# Walking through a three-helix minibinder on a BFN domain

The surface covered here belongs to a BFN domain-containing protein from Bacteroides. Its centre is a run of β-strands rich in greasy side chains. Around that centre lie polar loops and helices, several of them carrying acidic residues. The binder is a 67-residue minibinder that lays its second and third helices across the strands. Every structure and every binding outcome below is computed by a model; none has been measured.

Target sequence: MERKKAEVLVIGVINIQEPSGTYALLLGELNGNRQVPVIIGPAEANPITMQLKGVETPRPTTHDLFKSCLRTFNIKVSEVLIYRVEEGIFYSYVYLKHNHDVVAIDARTSDAILLALTFHAPIYMYDDILETQCMPYDEDEELDDYSMANESEEAESVEELEMALEKAIKDENYELASVLRDKIKKQK

Starting binder sequence: GVKAVIEFLEKLAEKLKEEKGFNKNSFFSLLNKFKKAIAKRAKGFSREEKQELYQKAFQLVQEIIQQ

Backbone model:
Amino acid sequence: MERKKAEVLVIGVINIQEPSGTYALLLGELNGNRQVPVIIGPAEANPITMQLKGVETPRPTTHDLFKSCLRTFNIKVSEVLIYRVEEGIFYSYVYLKHNHDVVAIDARTSDAILLALTFHAPIYMYDDILETQCMPYDEDEELDDYSMANESEEAESVEELEMALEKAIKDENYELASVLRDKIKKQK
Amino acid sequence: GVKAVIEFLEKLAEKLKEEKGFNKNSFFSLLNKFKKAIAKRAKGFSREEKQELYQKAFQLVQEIIQQ
């Protein structure tokens, strides 16, 4: 029986507890809405943040050295799999590919993710882990109509905007009505 | 392309900065707005292109929160 896995992306790194320097590495489902925070320290967070921002250091880091070693021997990172979680600790494999050989190497999840970002490799998580570790949905807010209308503005005509304005006024949504009036004014 | 979607996200961020009232939006509420915009406009984009868009969204949300 095969465990189902989902592809995830790195959304970003946030500082969640000051002054202790506790960070959350946010992983978001590629083709879904679930998000998983991976709790990490500053030593783990800094290299990921620098990689996401494209910041280079004056001297190569240990991760840069490891990358150089892999590339020197034509070894690629083909994918990363987050395969286990125990008491908030995430376990990952880095799959290394050389010619026709593929080898799975156990790694800290932060290091595995950094390698995936560096090599532009997909990151997977078993679906059952994603389900048990994802953030609660009761914190989601619905987008109101004026935000959705603004996101689709390139296709809207003045007639469509005026109809939406009339509806917003009828519904006593005067904040939305103000946005729509401004948008109509810009088009004239 | 990726650039066109980035420009849309920047426009969305400017609008949200103007509408920001007293604690109207949380970090995750804002992030979800941007994720929905990306999902709508980046169908068929590569993993790398989506990664770039989500990184840009994360940056913009931080700027909104910090203003």
């Amino acid at each position: 029986m095969e465990r189902k896995k989902a592809e995830v992306l790195v959304i970003g790194v946030i500082n969640i507890q000051e002054p202790s320097g506790t960070y959350a590495l946010l992983l978001g489902e590629l083709n879904g809405n679930r998000q998983v925070p991976v709790i990490i320290g500053p030593a783990e967070a800094n290299p990921i943040t620098m990689q996401l921002k494209g910041v280079e250091t004056p001297r190569p880091t240990t991760h840069d050295l490891f990358k150089s070693c892999l590339r020197t021997f034509n070894i690629k990172v083909s994918e990363v799999l987050i395969y286990r979680v125990e008491e908030g600790i995430f376990y990952s494999y880095v799959y290394l590919k050389h010619n026709h050989d593929v080898v799975a190497i156990d790694a800290r999840t932060s290091d595995a993710i950094l390698l995936a970002l560096t090599f532009h490799a997909p990151i997977y998580m078993y679906d059952d882990i994603l389900e048990t570790q994802c953030m609660p949905y009761d914190e989601d807010e619905e987008l109101d109509d004026y935000s959705m209308a603004n996101e689709s503005e390139e296709a809207e005509s003045v007639e469509e905007l005026e109809m939406a304005l009339e509806k917003a006024i009828k519904d006593e949504n005067y904040e939305l009505a103000s946005v729509l009036r401004d948008k109509i004014k810009k088009q004239k | 392309g990726v650039k066109a979607v980035i420009e849309f996200l920047e426009k969305l961020a400017e609008k949200l900065k103007e509408e920001k009232g007293f604690n109207k939006n949380s970090f995750f509420s804002l992030l979800n707005k941007f994720k929905k915009a990306i999902a709508k406009r980046a169908k068929g984009f590569s993993r790398e292109e989506k990664q770039e868009l989500y990184q840009k969204a994360f940056q913009l949300v931080q700027e909104i929160i910090q203003q």

On the target, Leu9, Ile11, Val13, Ile14 and Leu26 form the greasy centre, with Glu7 and Gln35 as polar neighbours on the strands. Leu30 to Asn33, Pro122 and the acidic stretch around Asp138 and Asp140 lie in loops. In the starting design, binder Phe27, Phe28, Leu31, Tyr54 and Phe58 cover the greasy part, while binder Arg47 forms a salt bridge with target Glu7. Each mutant below changes one binder residue and is compared with the reference, meaning the best design so far.

1. The first mutation is Lys24→Glu, in the loop before helix 2. The mutant scores about level with the starting design, which stays the reference. Neither the lysine nor the glutamate has a steady contact with the target, so reversing the charge probably matters little here. The modelled pose does shift, and binder Tyr54 loses its packing against target Ile11.

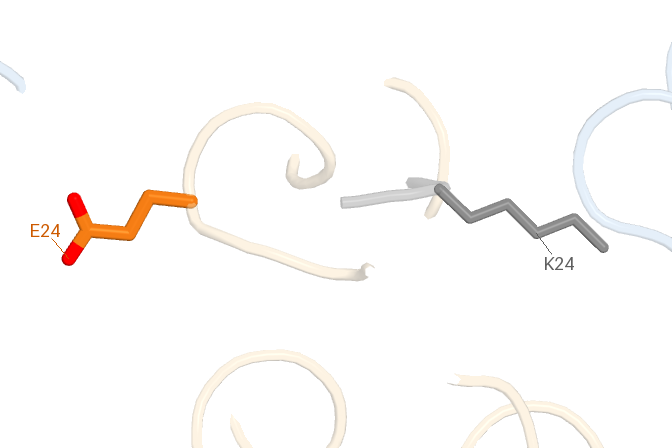
Close-up of Lys24→Glu, with the old side chain gray and the new one orange, the old binder laid onto the new pose; no target residue, which would be blue, is close enough to be drawn. Each close-up shows one of several predicted models, with close polar atoms joined by dashes; the text goes by what most predictions agree on, which may be fewer bonds.

2. Next comes Lys35→Phe, on helix 2. The modelled interface improves greatly, and this mutant becomes the reference. Lys35 hydrogen-bonds to target Gln35; Phe35 gives that up and packs on target Ile11 and Gln35. A likely reason is that an aromatic ring suits the greasy neighbourhood of Ile11 better than a charged chain. The pose also shifts, adding contacts from binder Phe27 to Leu26, Gln51 to Leu9 and Tyr54 to Gly28.

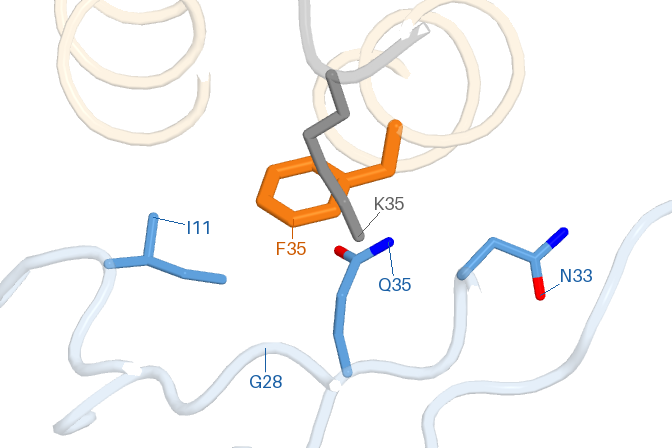
Close-up of Lys35→Phe with target Ile11, Gly28, Asn33 and Gln35.

3. The neighbouring position is tested with Lys36→Phe. This mutant scores below the reference, which is unchanged. Lys36 makes only loose contacts with target Asn33, Asp138, Glu139 and Asp140, and Phe36 touches Asn33 and Asp145 just as lightly. The loss may reflect swapping a positive charge for a greasy ring beside acidic residues. Binder Leu31 also loses its packing on target Ile11.

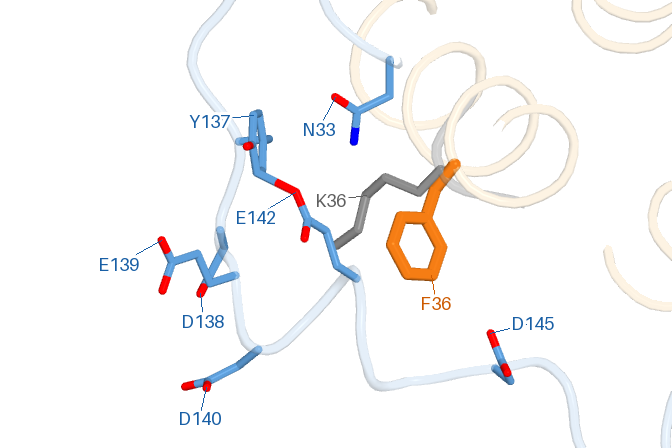
Close-up of Lys36→Phe with target Asn33, Tyr137, Asp138, Glu139, Asp140, Glu142 and Asp145.

4. On helix 3, the mutation is Arg47→Gln. It is expected to hurt binding badly, and the reference stands. Arg47 forms a salt bridge with target Glu7 and packs on Leu9, Leu30 and Pro122. With Gln47 the model no longer settles on a trustworthy placement of the binder, so there are no new contacts to read. Glutamine is neutral and cannot replace the salt bridge, which plausibly accounts for much of the loss.

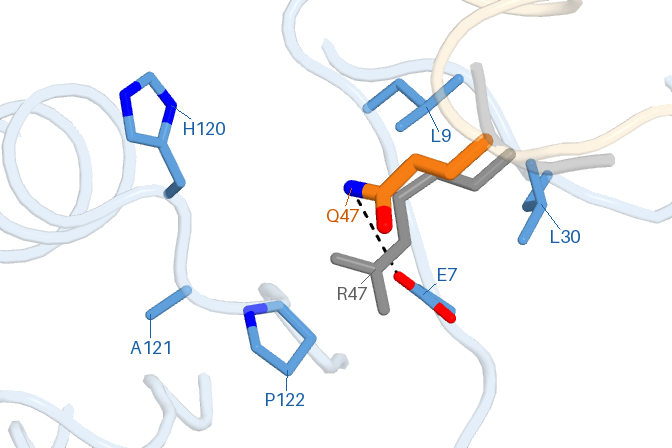
Close-up of Arg47→Gln with target Glu7, Leu9, Leu30, His120, Ala121 and Pro122.

5. Further along helix 3, Phe58→Ile replaces a ring with a smaller branched side chain. By the model, this mutant is much less likely to bind, and it is not carried forward. Phe58 packs on target Ile11, Gly12, Val13 and Leu26; with Ile58 the predicted placement becomes unreliable. Isoleucine is still greasy, so the lost size and aromatic ring are the likelier problem.

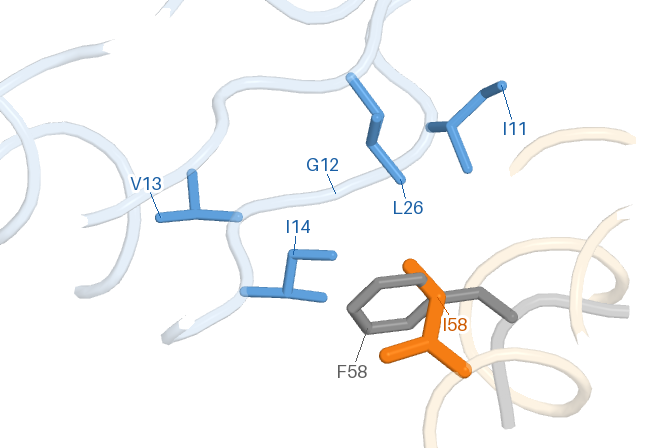
Close-up of Phe58→Ile with target Ile11, Gly12, Val13, Ile14 and Leu26.

6. The same position is then given a different aliphatic side chain, Phe58→Leu. This mutant also scores far below the reference, which remains in place. Here the pose can be read: Leu58 keeps target Ile11 and Gly12 and reaches Ile14, but loses Val13 and Leu26. Binder Leu31 and Tyr54 also drop their packing on Ile11 and Gly28. As with isoleucine, the smaller side chain probably fills this greasy site less well.

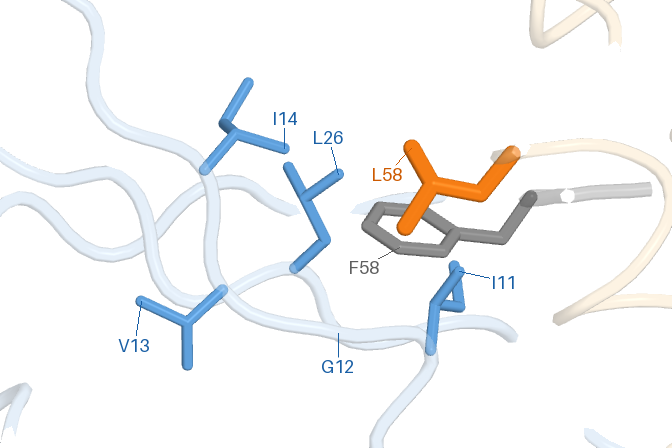
Close-up of Phe58→Leu with target Ile11, Gly12, Val13, Ile14 and Leu26.

7. Back on helix 2, the mutation is Leu31→Tyr. The modelled interface deteriorates sharply, and the reference is kept. Yet Tyr31 holds on to target Ile11 and Gln35 and adds Leu26, while binder Lys24 gains a salt bridge with target Glu18 and Phe35 packs on Asn33. Against that, the pose shifts and binder Tyr54 loses Gly28 and a hydrogen bond to the backbone of Glu29. Perhaps the larger side chain cannot be fitted in without disturbing its neighbours; the local contacts alone do not explain the drop.

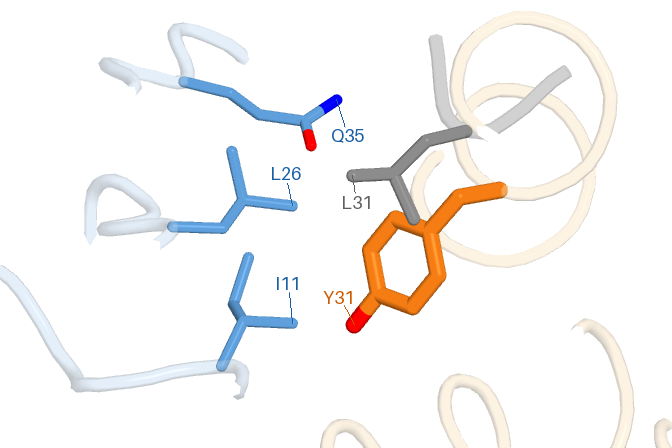
Close-up of Leu31→Tyr with target Ile11, Leu26 and Gln35.

8. The next mutation, Gln55→Phe, lies on helix 3. It is expected to help, by a clear margin, and the mutant becomes the new reference, now carrying both Phe35 and Phe55. Gln55 has no steady contact with the target in the previous reference, whereas Phe55 packs on target Ile11 and Leu52. The gain plausibly comes from placing a greasy ring against two greasy residues.

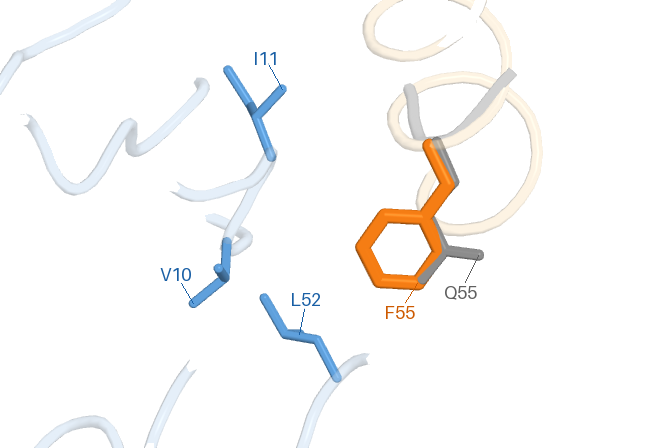
Close-up of Gln55→Phe with target Val10, Ile11 and Leu52.

9. On helix 2, Asn32→His is tried. The mutant scores below the reference and is dropped. This is not obvious from the site itself: Asn32 only grazes target Asn33, Gln35 and Asp138, while His32 hydrogen-bonds to Gln35 and packs on Tyr137. Elsewhere, binder Lys36 loses its packing on Tyr137, and Tyr54 loses a hydrogen bond to the backbone of Leu30. Those losses may outweigh the local gain.

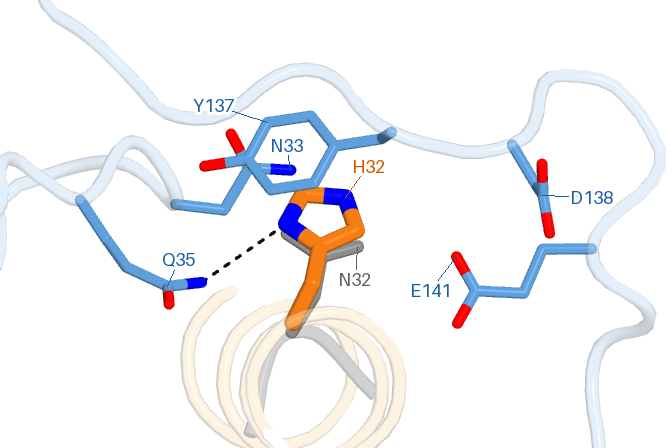
Close-up of Asn32→His with target Asn33, Gln35, Tyr137, Asp138 and Glu141.

10. Ala39→Lys puts a long charged side chain near the end of helix 2. By the model, the mutant is less likely to bind than the reference, which stays. Ala39 lies loosely against target Gly32 and Asn33; Lys39 hydrogen-bonds to Asn33 and to the backbone of Gly32. The pose shifts, however, and binder Lys50 loses its hydrogen bonds to Asn31 and the backbone of Leu30. Other contacts are exchanged too, including Gln51 trading Leu9 for Val10. The new bonds may simply cost too much rearrangement.

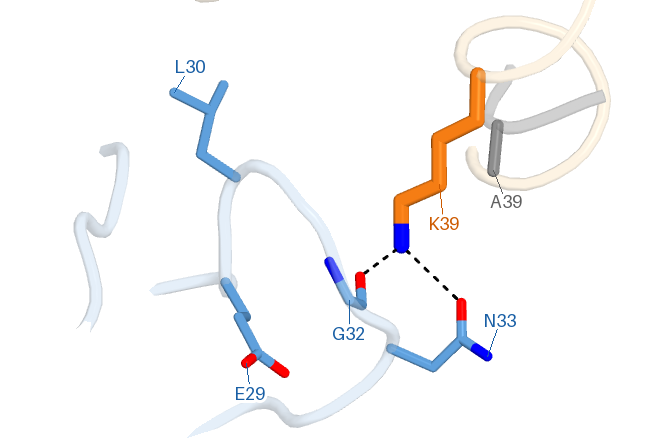
Close-up of Ala39→Lys with target Glu29, Leu30, Gly32 and Asn33.

11. Gln51→Asn, on helix 3, keeps the amide group but shortens the side chain. The predicted effect is a large loss, so the reference does not change. Gln51 packs on target Leu9 and hydrogen-bonds to the backbone of Val10. Asn51 leaves the model without a dependable pose. Since the chemistry is otherwise so similar, the shorter reach is the likely culprit.

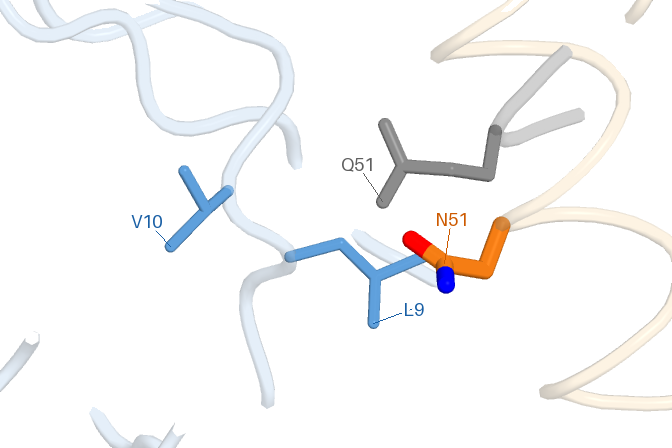
Close-up of Gln51→Asn with target Leu9 and Val10.

12. Position 55 returns with Phe55→Tyr. This mutant falls far below the reference, and Phe55 is retained. Tyr55 still packs on target Leu52 but no longer on Ile11. The pose moves; binder Arg47 gains a hydrogen bond to the backbone of His120, while Lys36 loses Tyr137. The ring is still there, so the added polar hydroxyl is probably what fits poorly in this greasy spot.

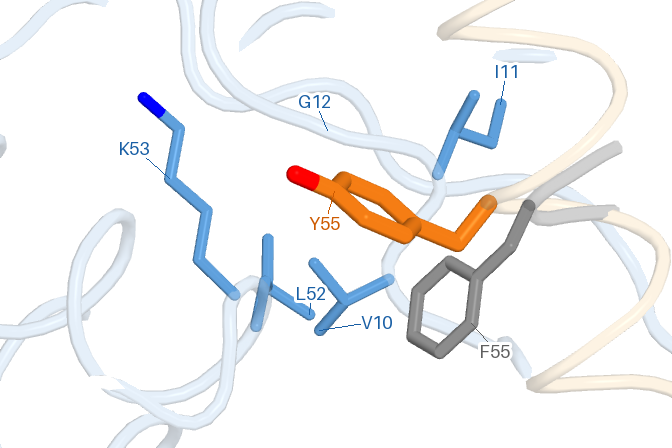
Close-up of Phe55→Tyr with target Val10, Ile11, Gly12, Leu52 and Lys53.

13. Asn25→His changes the loop ahead of helix 2. It makes practically no difference to the prediction, and the reference is left as it was. Neither side chain has a steady contact with the target, which fits a position where this exchange matters little.

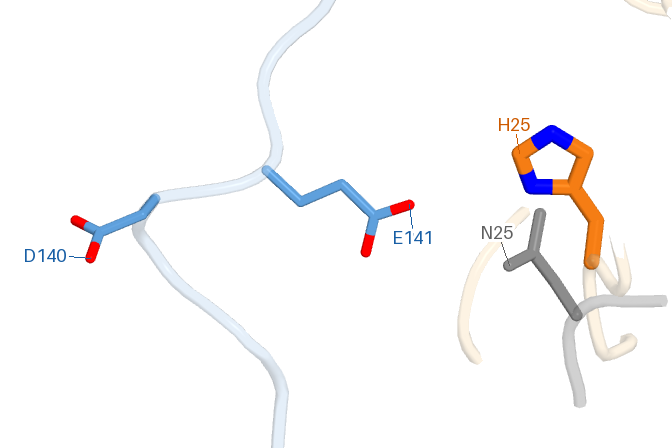
Close-up of Asn25→His with target Asp140 and Glu141.

14. At the start of helix 2, the mutation is Phe27→Ile. The mutant is predicted to bind far less well, and the reference holds. Phe27 packs on target Ile14 and Leu26; Ile27 keeps only Ile14. In the shifted pose the backbone of binder Phe28 gains a hydrogen bond to Gln35, but Leu31 loses Ile11. The smaller, non-aromatic side chain probably covers too little of the greasy surface.

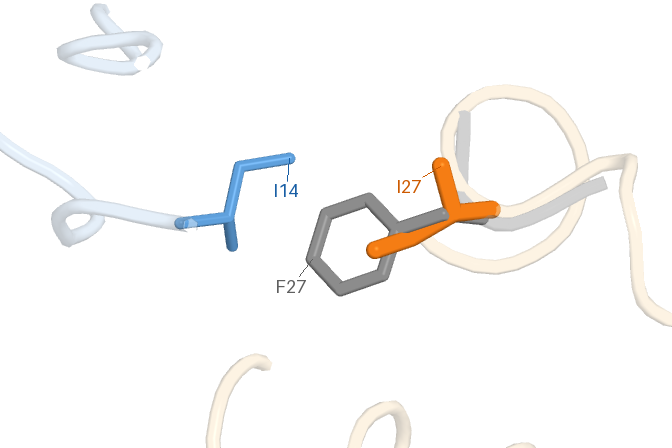
Close-up of Phe27→Ile with target Ile14, the old binder laid onto the new pose.

15. Leu16→Pro falls on helix 1, away from the target. Even so, the modelled interface deteriorates severely, and the mutation is not kept. Position 16 has no steady target contact before or after. Proline tends to disrupt helices, so the damage may come through the binder's own fold. Consistent with that, binder Phe27, Leu31 and Tyr54 lose contacts with Leu26, Ile11 and the backbone of Leu30, despite new ones from Phe28 to Ile16 and from Asn32 to Gln35 and Tyr137.

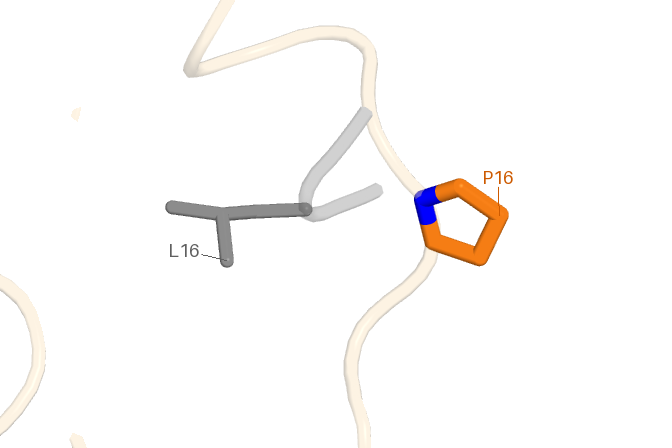
Close-up of Leu16→Pro, the old binder laid onto the new pose; no target residue is close enough to be drawn.

16. Phe27→Asn tests a small polar side chain where isoleucine was tried. It scores far below the reference, which is again unchanged. Asn27 keeps target Ile14 and loses Leu26, as Ile27 did. The pose shifts, and binder Leu31, Lys36 and Tyr54 lose Ile11, Tyr137 and Gly28. Both replacements lack the size and aromatic ring of phenylalanine, a plausible common cause.

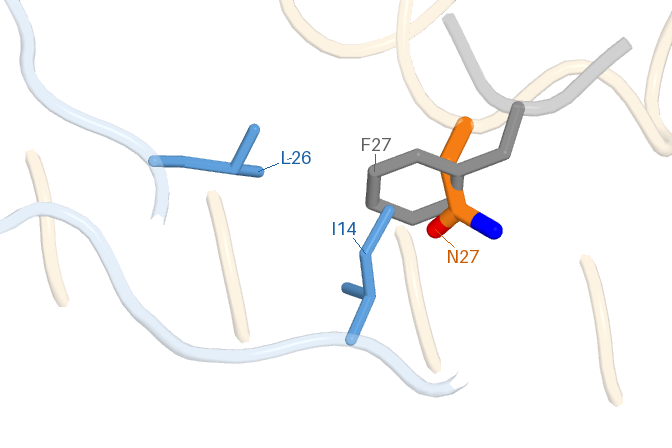
Close-up of Phe27→Asn with target Ile14 and Leu26.

17. Arg47→Gln is repeated, this time with Phe55 present. The mutant is again much less likely to bind, by the model, and Arg47 stays. The arginine's salt bridge with target Glu7 and packing on Leu9 and Pro122 give way to a pose the model cannot place reliably. Losing the charge remains the simplest explanation, and Phe55 does not make up for it.

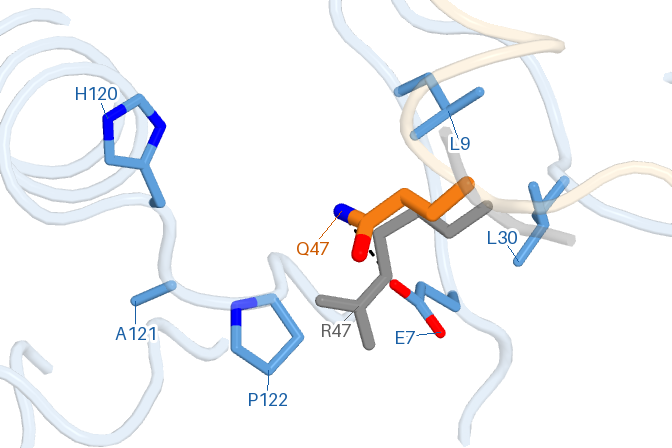
Close-up of Arg47→Gln with target Glu7, Leu9, Leu30, His120, Ala121 and Pro122.

18. Phe45→Leu lies in the loop leading into helix 3. The mutant scores nearly the same as the reference, which is retained. Neither side chain steadily touches the target, so trading one greasy residue for another probably changes little. Binder Arg47 does lose its packing on Leu9, but without a clear predicted cost.

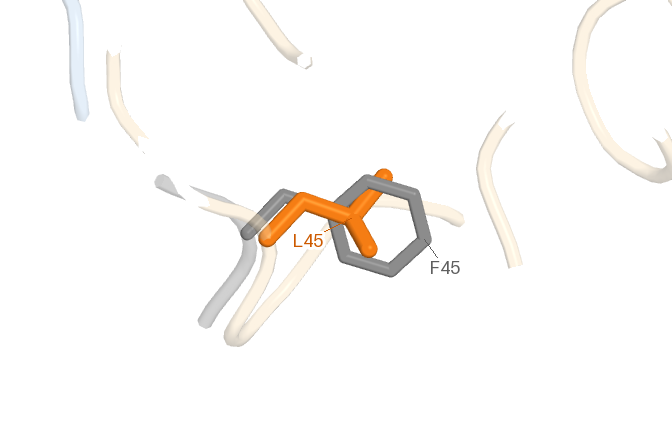
Close-up of Phe45→Leu, the old binder laid onto the new pose; no target residue is close enough to be drawn.

The overall best is the mutant from paragraph 8, which combines Lys35→Phe/Gln55→Phe and is predicted to be far better than the starting design.

Final binder sequence: GVKAVIEFLEKLAEKLKEEKGFNKNSFFSLLNKFFKAIAKRAKGFSREEKQELYFKAFQLVQEIIQQ

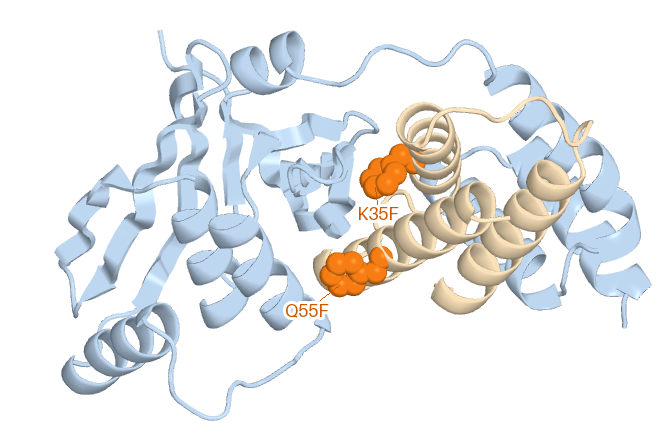
The whole final complex, with the target pale blue, the binder pale orange and the side chains that differ from the start shown as orange spheres.

What does this target want from a binder? The predictions favor broad greasy cover over target Ile11, Ile14, Leu26 and Leu52. Phenylalanine is the best residue tried at binder positions 27, 35, 55 and 58. Smaller replacements fail at 27 and 58, and even tyrosine's extra hydroxyl is costly at 55. Position 31 favors leucine over tyrosine, so a bigger ring is not always better.

Around that centre, polar residues need the right charge and length. Position 47 favors a positively charged arginine facing target Glu7, and position 51 favors glutamine, with asparagine apparently too short. Lysine is preferred to phenylalanine at 36, near the acidic loop. At 32 and 39, new hydrogen bonds do not rescue the mutants, so a local gain should be weighed against contacts lost elsewhere.

The single changes tried at loop positions 24, 25 and 45 make little predicted difference. Distance from the target is no guarantee of safety, though: proline at 16, within helix 1, is best avoided.